The target is GDP-mannose pyrophosphatase from Planctomycetaceae bacterium.

Target sequence: MSKSPDLNVIARGRFVRLVNDNGWEYAERERGHDVVAIVAVTDQDELILTEQYRPAVKRRVIDIPAGLAGDTEDFDGESSATAAARELEEETGYIATSFRELCTVPTSPGLTSETVTIYLAEGLTKHGEGGGDESESIVVHTVALHKLAVWLRARERESMLIDPKVFAGVWLREQAVDSSKSCDPVEE

Starting binder: GIEYEDLSPEPFEEYGTPEVMELLLAKFLEVDADDPEFDEVIELIEAAIGAVEERLEEIGGESEEQAALRADLEWLRTAGQLAVASARKYKER

In silico complex, binder last:
Amino acid sequence: MSKSPDLNVIARGRFVRLVNDNGWEYAERERGHDVVAIVAVTDQDELILTEQYRPAVKRRVIDIPAGLAGDTEDFDGESSATAAARELEEETGYIATSFRELCTVPTSPGLTSETVTIYLAEGLTKHGEGGGDESESIVVHTVALHKLAVWLRARERESMLIDPKVFAGVWLREQAVDSSKSCDPVEE
Amino acid sequence: GIEYEDLSPEPFEEYGTPEVMELLLAKFLEVDADDPEFDEVIELIEAAIGAVEERLEEIGGESEEQAALRADLEWLRTAGQLAVASARKYKER
Repeated sequence: MSKSPDLNVIARGRFVRLVNDNGWEYAERERGHDVVAIVAVTDQDELILTEQYRPAVKRRVIDIPAGLAGDTEDFDGESSATAAARELEEETGYIATSFRELCTVPTSPGLTSETVTIYLAEGLTKHGEGGGDESESIVVHTVALHKLAVWLRARERESMLIDPKVFAGVWLREQAVDSSKSCDPVEE
Repeated sequence: GIEYEDLSPEPFEEYGTPEVMELLLAKFLEVDADDPEFDEVIELIEAAIGAVEERLEEIGGESEEQAALRADLEWLRTAGQLAVASARKYKER
């Protein structure tokens, strides 16, 4: 099999390249192939959200904290959990005592090869202001889960967009919390 | 304008305005769900939904101004209904 780093590359930027994969065009990252996102909920059942301007959609977007795992030579899942802890603190100023992997999902598989691993973070304490990554305009929100639906609707009225990870993260957390309470009455 | 403290759960036809529903939704987001005031906010939102629904039956939809008001009121009614549903779900826990 022929192997070339430039095979099927149509265009290349510093961080993203456009590829043709047997007739299918999509974007993929040049470096770092793990993306982590964090469903972070306080002991008061408050979800931690981010707000930032996204040039690709020309809107402010409500999301859960997310970022790249920067170490591509580390194949240990613990490295991804370490990245999740770092991204949570950098973007929001929160530190959590526990992280649990919930699942890996695609972002937009018709356009990009990106997948995101979603973690649940619990035992939160705020240690800083956040917003200290490459984005200077990250706004941190702390929203009670029972108010979230109304809160998100108000953001849409302000012409913001809601990242699907917000909805998926809440749903995945609910499933994880419910299943952790079940007992298995039958041995197999 | 109208202040939150001026509102009453009694029938109040002026509640069928965007201003009143926006005030109530802001209050919903602000008040702790365990505070007794939260139940009062929900009661007021329920009354406002009724007033908005009555107003929507009365609006003609032909002018650009009336169409904009109708869309605004429909959005606010839906947001109010979400607030009530969210509060009921919280209390069932």

Every structure and binding verdict here came from computation, not from experiment.

Round 1 tried L29I+L82N on the starting binder. In helix 1, Leu29 packed on the target's Val150 and Trp151 and hydrogen-bonded to Lys147 through its backbone; in helix 3, Leu82 lay against the target's Ala149 and Arg153. Given these substitutions, the model expected greatly diminished binding. Ile29 kept leucine's contacts, but Asn82 only grazed its partners. The binder's Phe28 lost a backbone hydrogen bond to Lys147, though its Leu25 gained packing on Val150. A polar amide probably replaced leucine's nonpolar surface poorly, but either substitution could have contributed.

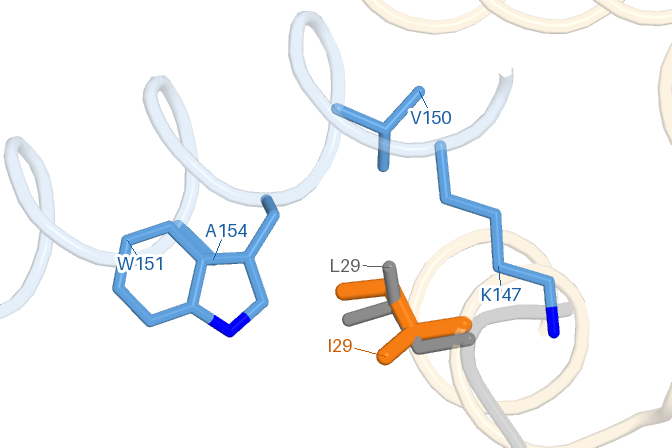
L29I beside target residues Lys147, Val150, Trp151 and Ala154, with the old side chain gray, the new one orange and the target blue. Throughout, dashed lines are the polar contacts of just the one model drawn; the description keeps to bonds found in a majority of the models.

Round 2 made E30Y in helix 1, where Glu30 only brushed the target's Lys147. The substitution was predicted to be harmful to binding, so the starting design remained the running best. Tyr30 was just as peripheral as the glutamate, and the contacts did not explain the drop.

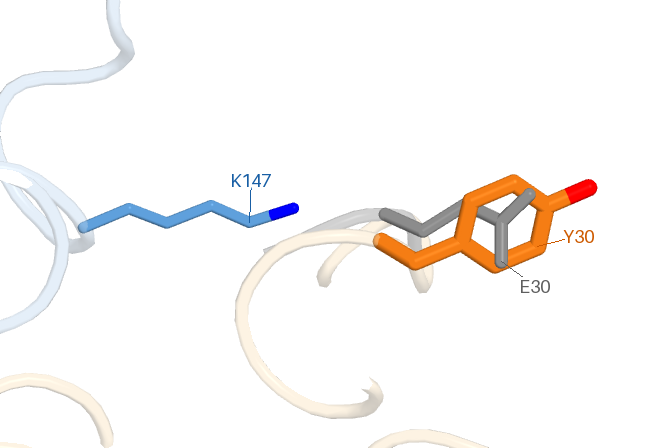
E30Y with the target's Lys147.

Round 3 combined D32T+S86H. Asp32, in the loop after helix 1, skimmed the target's Lys147, and Ser86 in helix 3 skimmed His146 and Ala149. Benchmarked against the running best, the variant ranked far lower for predicted binding. Thr32 stayed marginal and His86 packed on Ala149, but the binder lost Phe28's backbone bond to Lys147 and Ala33's packing on His146. The new contact may have come at the cost of the fit around the loop.

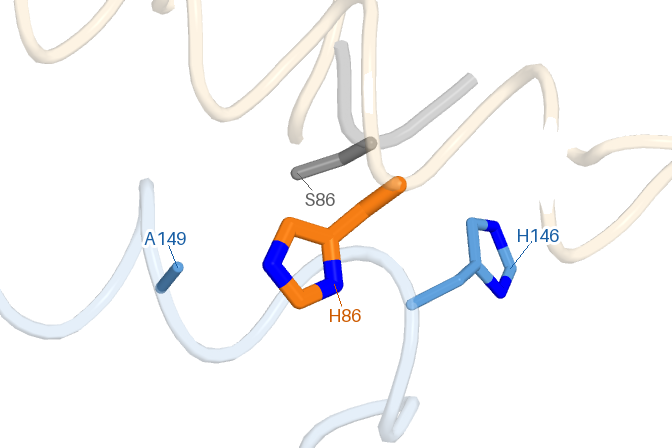
S86H with the target's His146 and Ala149.

Round 4 tested L29I+E30Q, replacing the leucine on the target's Val150 and Trp151 and the glutamate at the fringe of Lys147. According to the prediction, this made the binder worse at holding the target. Both new residues kept the old contacts, yet Phe28's backbone bond to Lys147 disappeared, as in round 1. Isoleucine branches close to the backbone and may have nudged this end of the helix, although L29I was never tested alone.

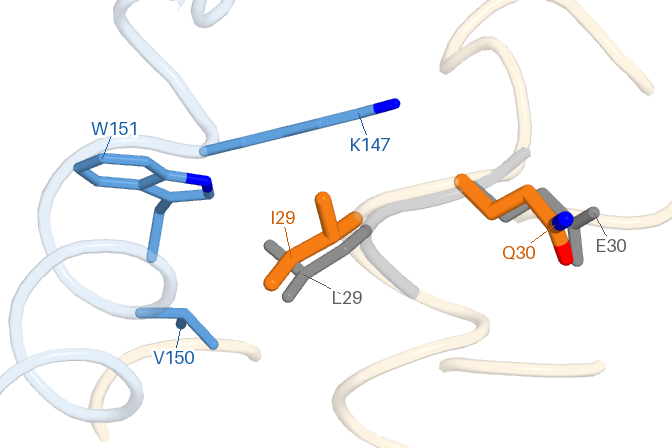
L29I+E30Q with the target's Lys147, Val150 and Trp151.

Round 5 made F28L. In helix 1, Phe28 packed on the target's Lys147 and Val150, besides bonding to Lys147 through its backbone. Judged against the running best, the variant's modelled hold was far looser. The model could not place the binder with confidence, leaving no contacts to compare. Since leucine is also hydrophobic, the size and flat face of the ring probably mattered.

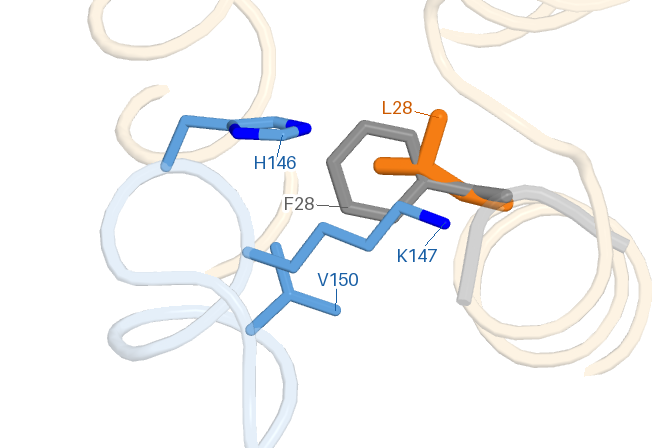
F28L with the target's His146, Lys147 and Val150.

Round 6 tried E30W on the glutamate that lightly touched the target's Lys147. With this substitution, the model expected diminished binding. Tryptophan barely reached the lysine either. As with tyrosine, a large ring here found nothing to pack on, and the contacts offered no clear cause for the loss.

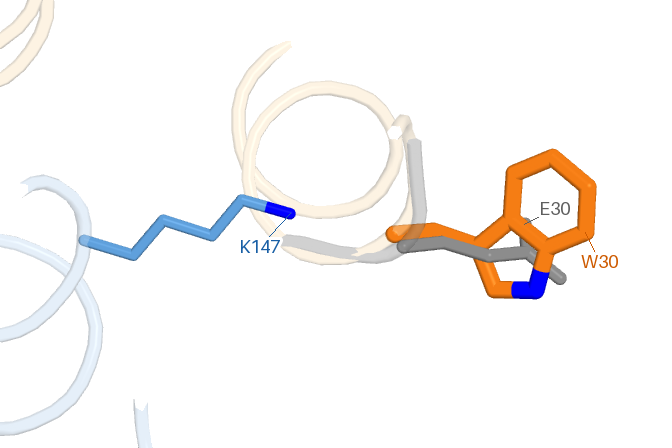
E30W with the target's Lys147.

Round 7 introduced A83L in helix 3, where Ala83 made glancing contact with the target's Val150. For predicted binding, the substitution was very harmful. No reliable pose emerged. My guess is that the alanine occupied a tight space, where leucine crowded either the target or the binder's own helices.

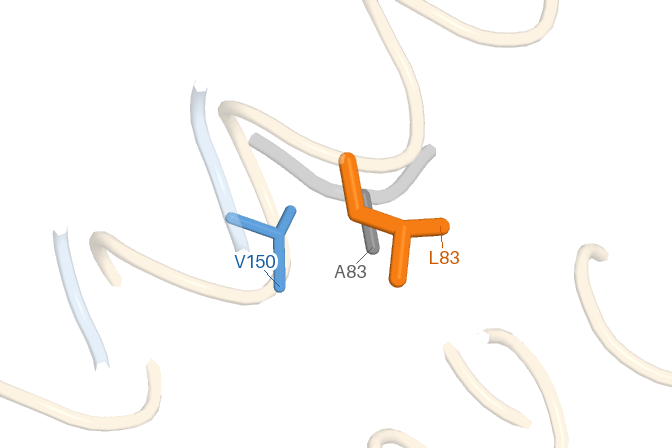
A83L with the target's Val150.

Round 8 paired F28Y+L82I, changing the ring on the target's Lys147 and Val150 and the leucine on Ala149 and Arg153. The variant ranked higher for predicted binding and became the running best. Tyr28 kept phenylalanine's contacts and added a hydrogen bond to the backbone of the target's His146, while Ile82 packed on Val150 instead of leucine's partners. The binder's Trp75 gained a backbone bond to Arg153, and its Ala33 stopped packing on His146. Both substitutions preserved nonpolar bulk while offering a new contact, which plausibly helped, but the credit could not be divided.

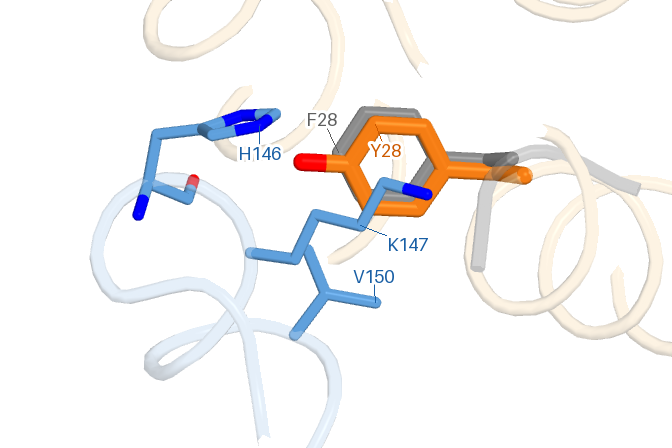
F28Y with the target's His146, Lys147 and Val150.

Round 9 applied L25R+I82V to that design. Leu25 in helix 1 grazed the target's Val150, and Ile82 packed on it. According to the prediction, the pair made the binder much worse at holding the target. There was no trustworthy pose to inspect. Putting a charge beside a nonpolar patch while shortening a side chain that covered it could have hurt in two ways.

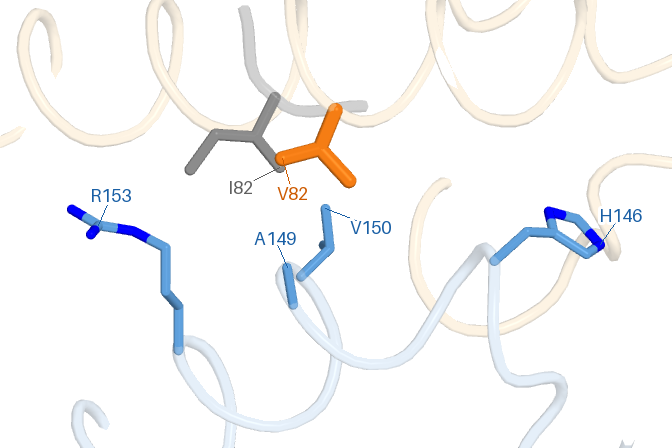
I82V overlaid on the earlier design's pose, with the target's His146, Ala149, Val150 and Arg153.

Round 10 made A79D in helix 3, where Ala79 scarcely touched the target's Val150 and Arg153. Compared with the running best, the variant's computed hold was firmer, and it was carried forward with F28Y+L82I. Asp79 packed against Arg153 and formed a salt bridge with it. This lone substitution most likely helped by placing a short acidic side chain within reach of an arginine that the binder already packed against.

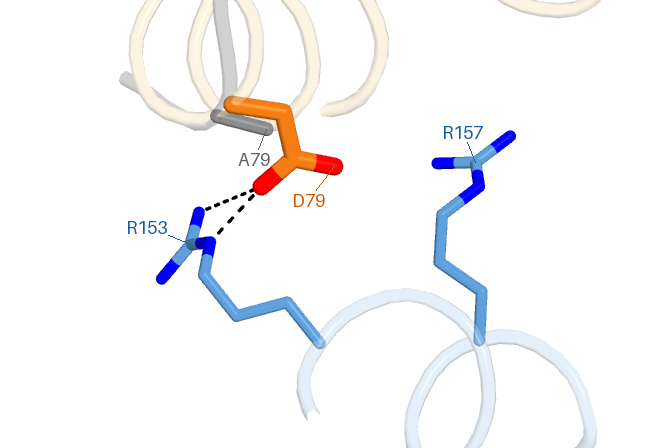
A79D with the target's Arg153 and Arg157.

Round 11 tested A33K in the loop, where Ala33 now only skimmed the target's His146 and Lys147. Given this substitution, the model expected sharply diminished binding. Lys33 packed on His146, and Tyr28's bond to the His146 backbone, absent from the running best, reappeared. However, the binder's Asp72 lost its salt bridge to Arg157 at the other end of the site. A long, positive side chain near Lys147 may have shifted the whole binder.

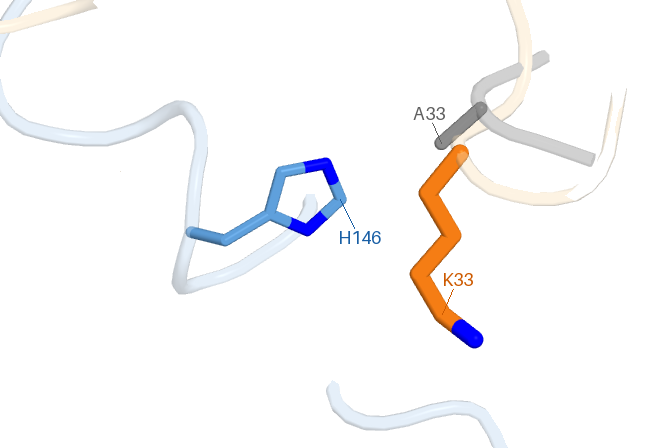
A33K with the target's His146.

Round 12 combined D32I+W75V. Asp32 lay at the edge of the target's Lys147, while Trp75 in helix 3 packed on Arg153 and Arg157 and bonded to Arg153 through its backbone. The pair was predicted to be very harmful to binding. Ile32 remained peripheral and Val75 hardly reached Arg153. Arg157 lost its salt bridges with the binder's Glu22 and Asp72 and its packing with Leu76. A new bridge from Asp79 to Arg157 and packing of the binder's Phe38 on His146 did not compensate. Tryptophan's broad ring suits arginine side chains, so its removal was the likelier cause, though it was not isolated.

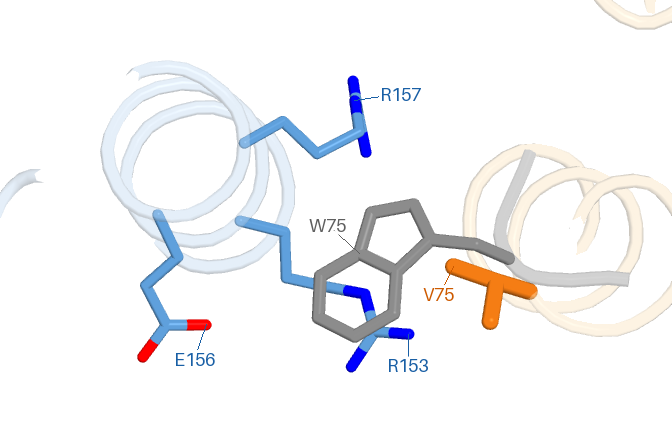
W75V with the target's Arg153, Glu156 and Arg157.

Round 13 tried Y28K+E30D. Tyr28 rested on the target's Lys147 and Val150, and Glu30 brushed Lys147. Against the running best, the variant ranked far lower for predicted binding. The model found no convincing placement. Lysine removed the ring and set a positive charge beside another lysine, a plausible problem in light of F28L, though Asp30 may have contributed.

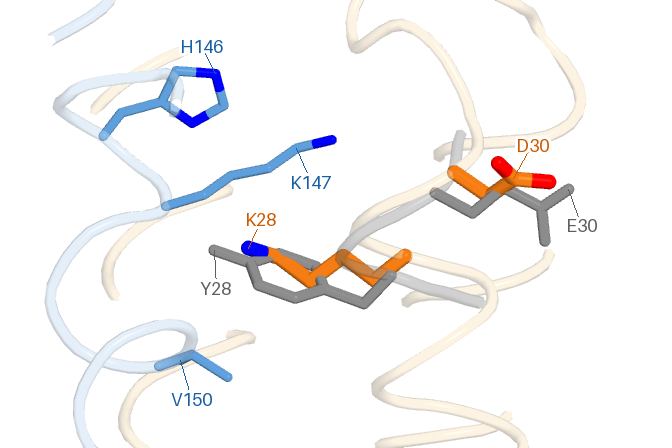
Y28K+E30D overlaid on the earlier design's pose, with the target's His146, Lys147 and Val150.

Round 14 made Y28E+L29Y. Both old residues packed on the target's Lys147 and Val150 and bonded to Lys147 through their backbones, and Leu29 also reached Trp151. The prediction was a binder much worse at holding the target. Its position was too uncertain to yield contacts. A charge complementary to Lys147 apparently could not make up for the lost ring, or tyrosine was too bulky for leucine's place, or both.

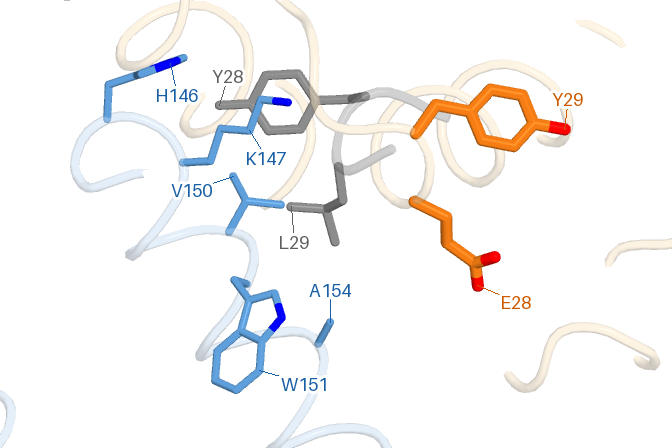
Y28E+L29Y overlaid on the earlier design's pose, with the target's His146, Lys147, Val150, Trp151 and Ala154.

Round 15 tested L29V+D32N, changing the leucine on the target's Lys147, Val150 and Trp151 and the loop aspartate that grazed Lys147. Judged against the running best, the modelled hold was far looser. Val29 kept the backbone bond but lost all its packing, and Asn32 stayed marginal. Gains for Leu25 on Val150, Ile82 on Arg153 and Tyr28 at the His146 backbone did not rescue it. Valine was probably too short, although losing an acid near Lys147 may also have counted.

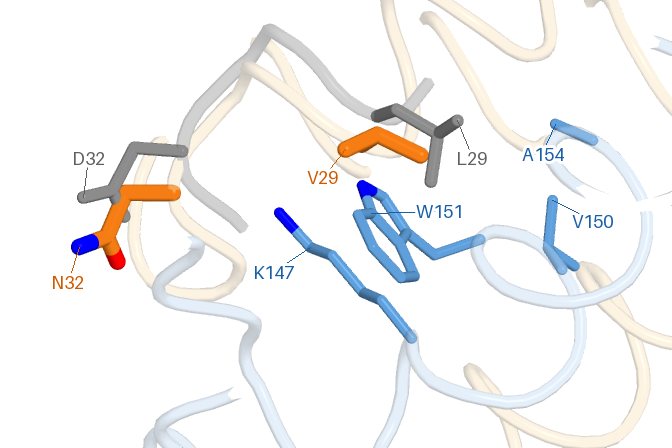
L29V+D32N with the target's Lys147, Val150, Trp151 and Ala154.

Round 16 made F38R in helix 2, where Phe38 barely met the target's Lys147. With this substitution, the model expected greatly diminished binding. Arg38 only brushed His146, and the binder's Tyr28 lost its backbone bond to Lys147. The phenylalanine may have supported the binder's fold near the loop, and a positive charge near the lysine could have added repulsion.

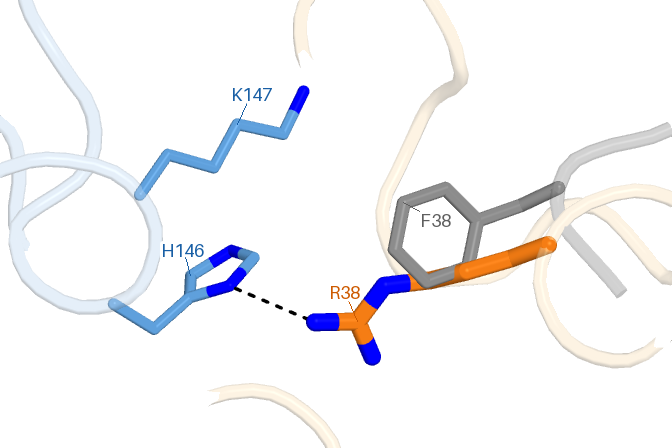
F38R with the target's His146 and Lys147.

Round 17 paired V31G+L76V. In the loop, Val31 hydrogen-bonded to the target's Lys147 through its backbone, and in helix 3, Leu76 packed on Arg157. The pair was predicted to be harmful to binding. Gly31 kept the bond, which needs no side chain, but Val76 hardly touched Arg157, and Asp72's salt bridge to it was lost. The shorter side chain may have left the arginine less supported, while glycine may have loosened the loop.

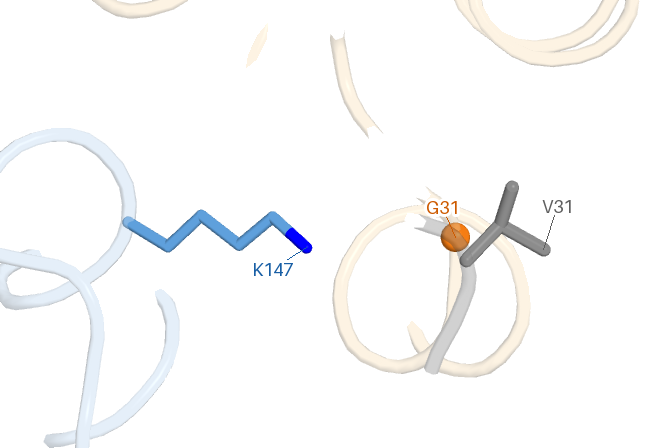
V31G with the target's Lys147.

The best design overall was the one from round 10, carrying F28Y+A79D+L82I. It ranked far above the start for predicted binding, with a confidently modelled interface.

Final binder: GIEYEDLSPEPFEEYGTPEVMELLLAKYLEVDADDPEFDEVIELIEAAIGAVEERLEEIGGESEEQAALRADLEWLRTDGQIAVASARKYKER

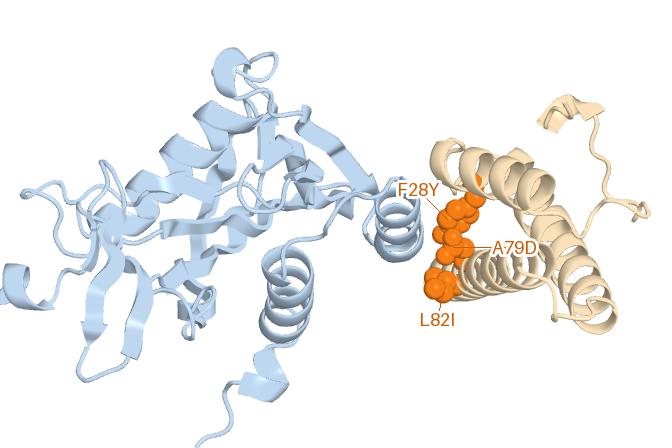
The final complex, with the target pale blue, the binder pale orange and the side chains that differ from the start as orange spheres.

On this helical stretch of the target, the predictions favored nonpolar cover around Val150 and acids facing the arginines. That meant an aromatic ring at binder position 28, leucine at 29 reaching Trp151, and a sizeable aliphatic residue at 82. The backbones of 28, 29 and 31 held Lys147, and Tyr90 packed on His146. Arg153 was met by Asp79's salt bridge and by Trp75 and Thr78, while Arg157 paired with Glu22 and Asp72 and packed against Trp75 and Leu76. Positions 22, 72, 78 and 90 were never varied, so their roles rested on modelled contacts alone.

The predictions disfavored losing the ring at 28, enlarging Ala83 and adding positive charge near Lys147. Shortening 29, 75, 76 or 82 to valine also fared badly, though always alongside another substitution. Even lightly touching positions deserved care, since every variant that replaced Glu30 or Asp32 lost predicted binding.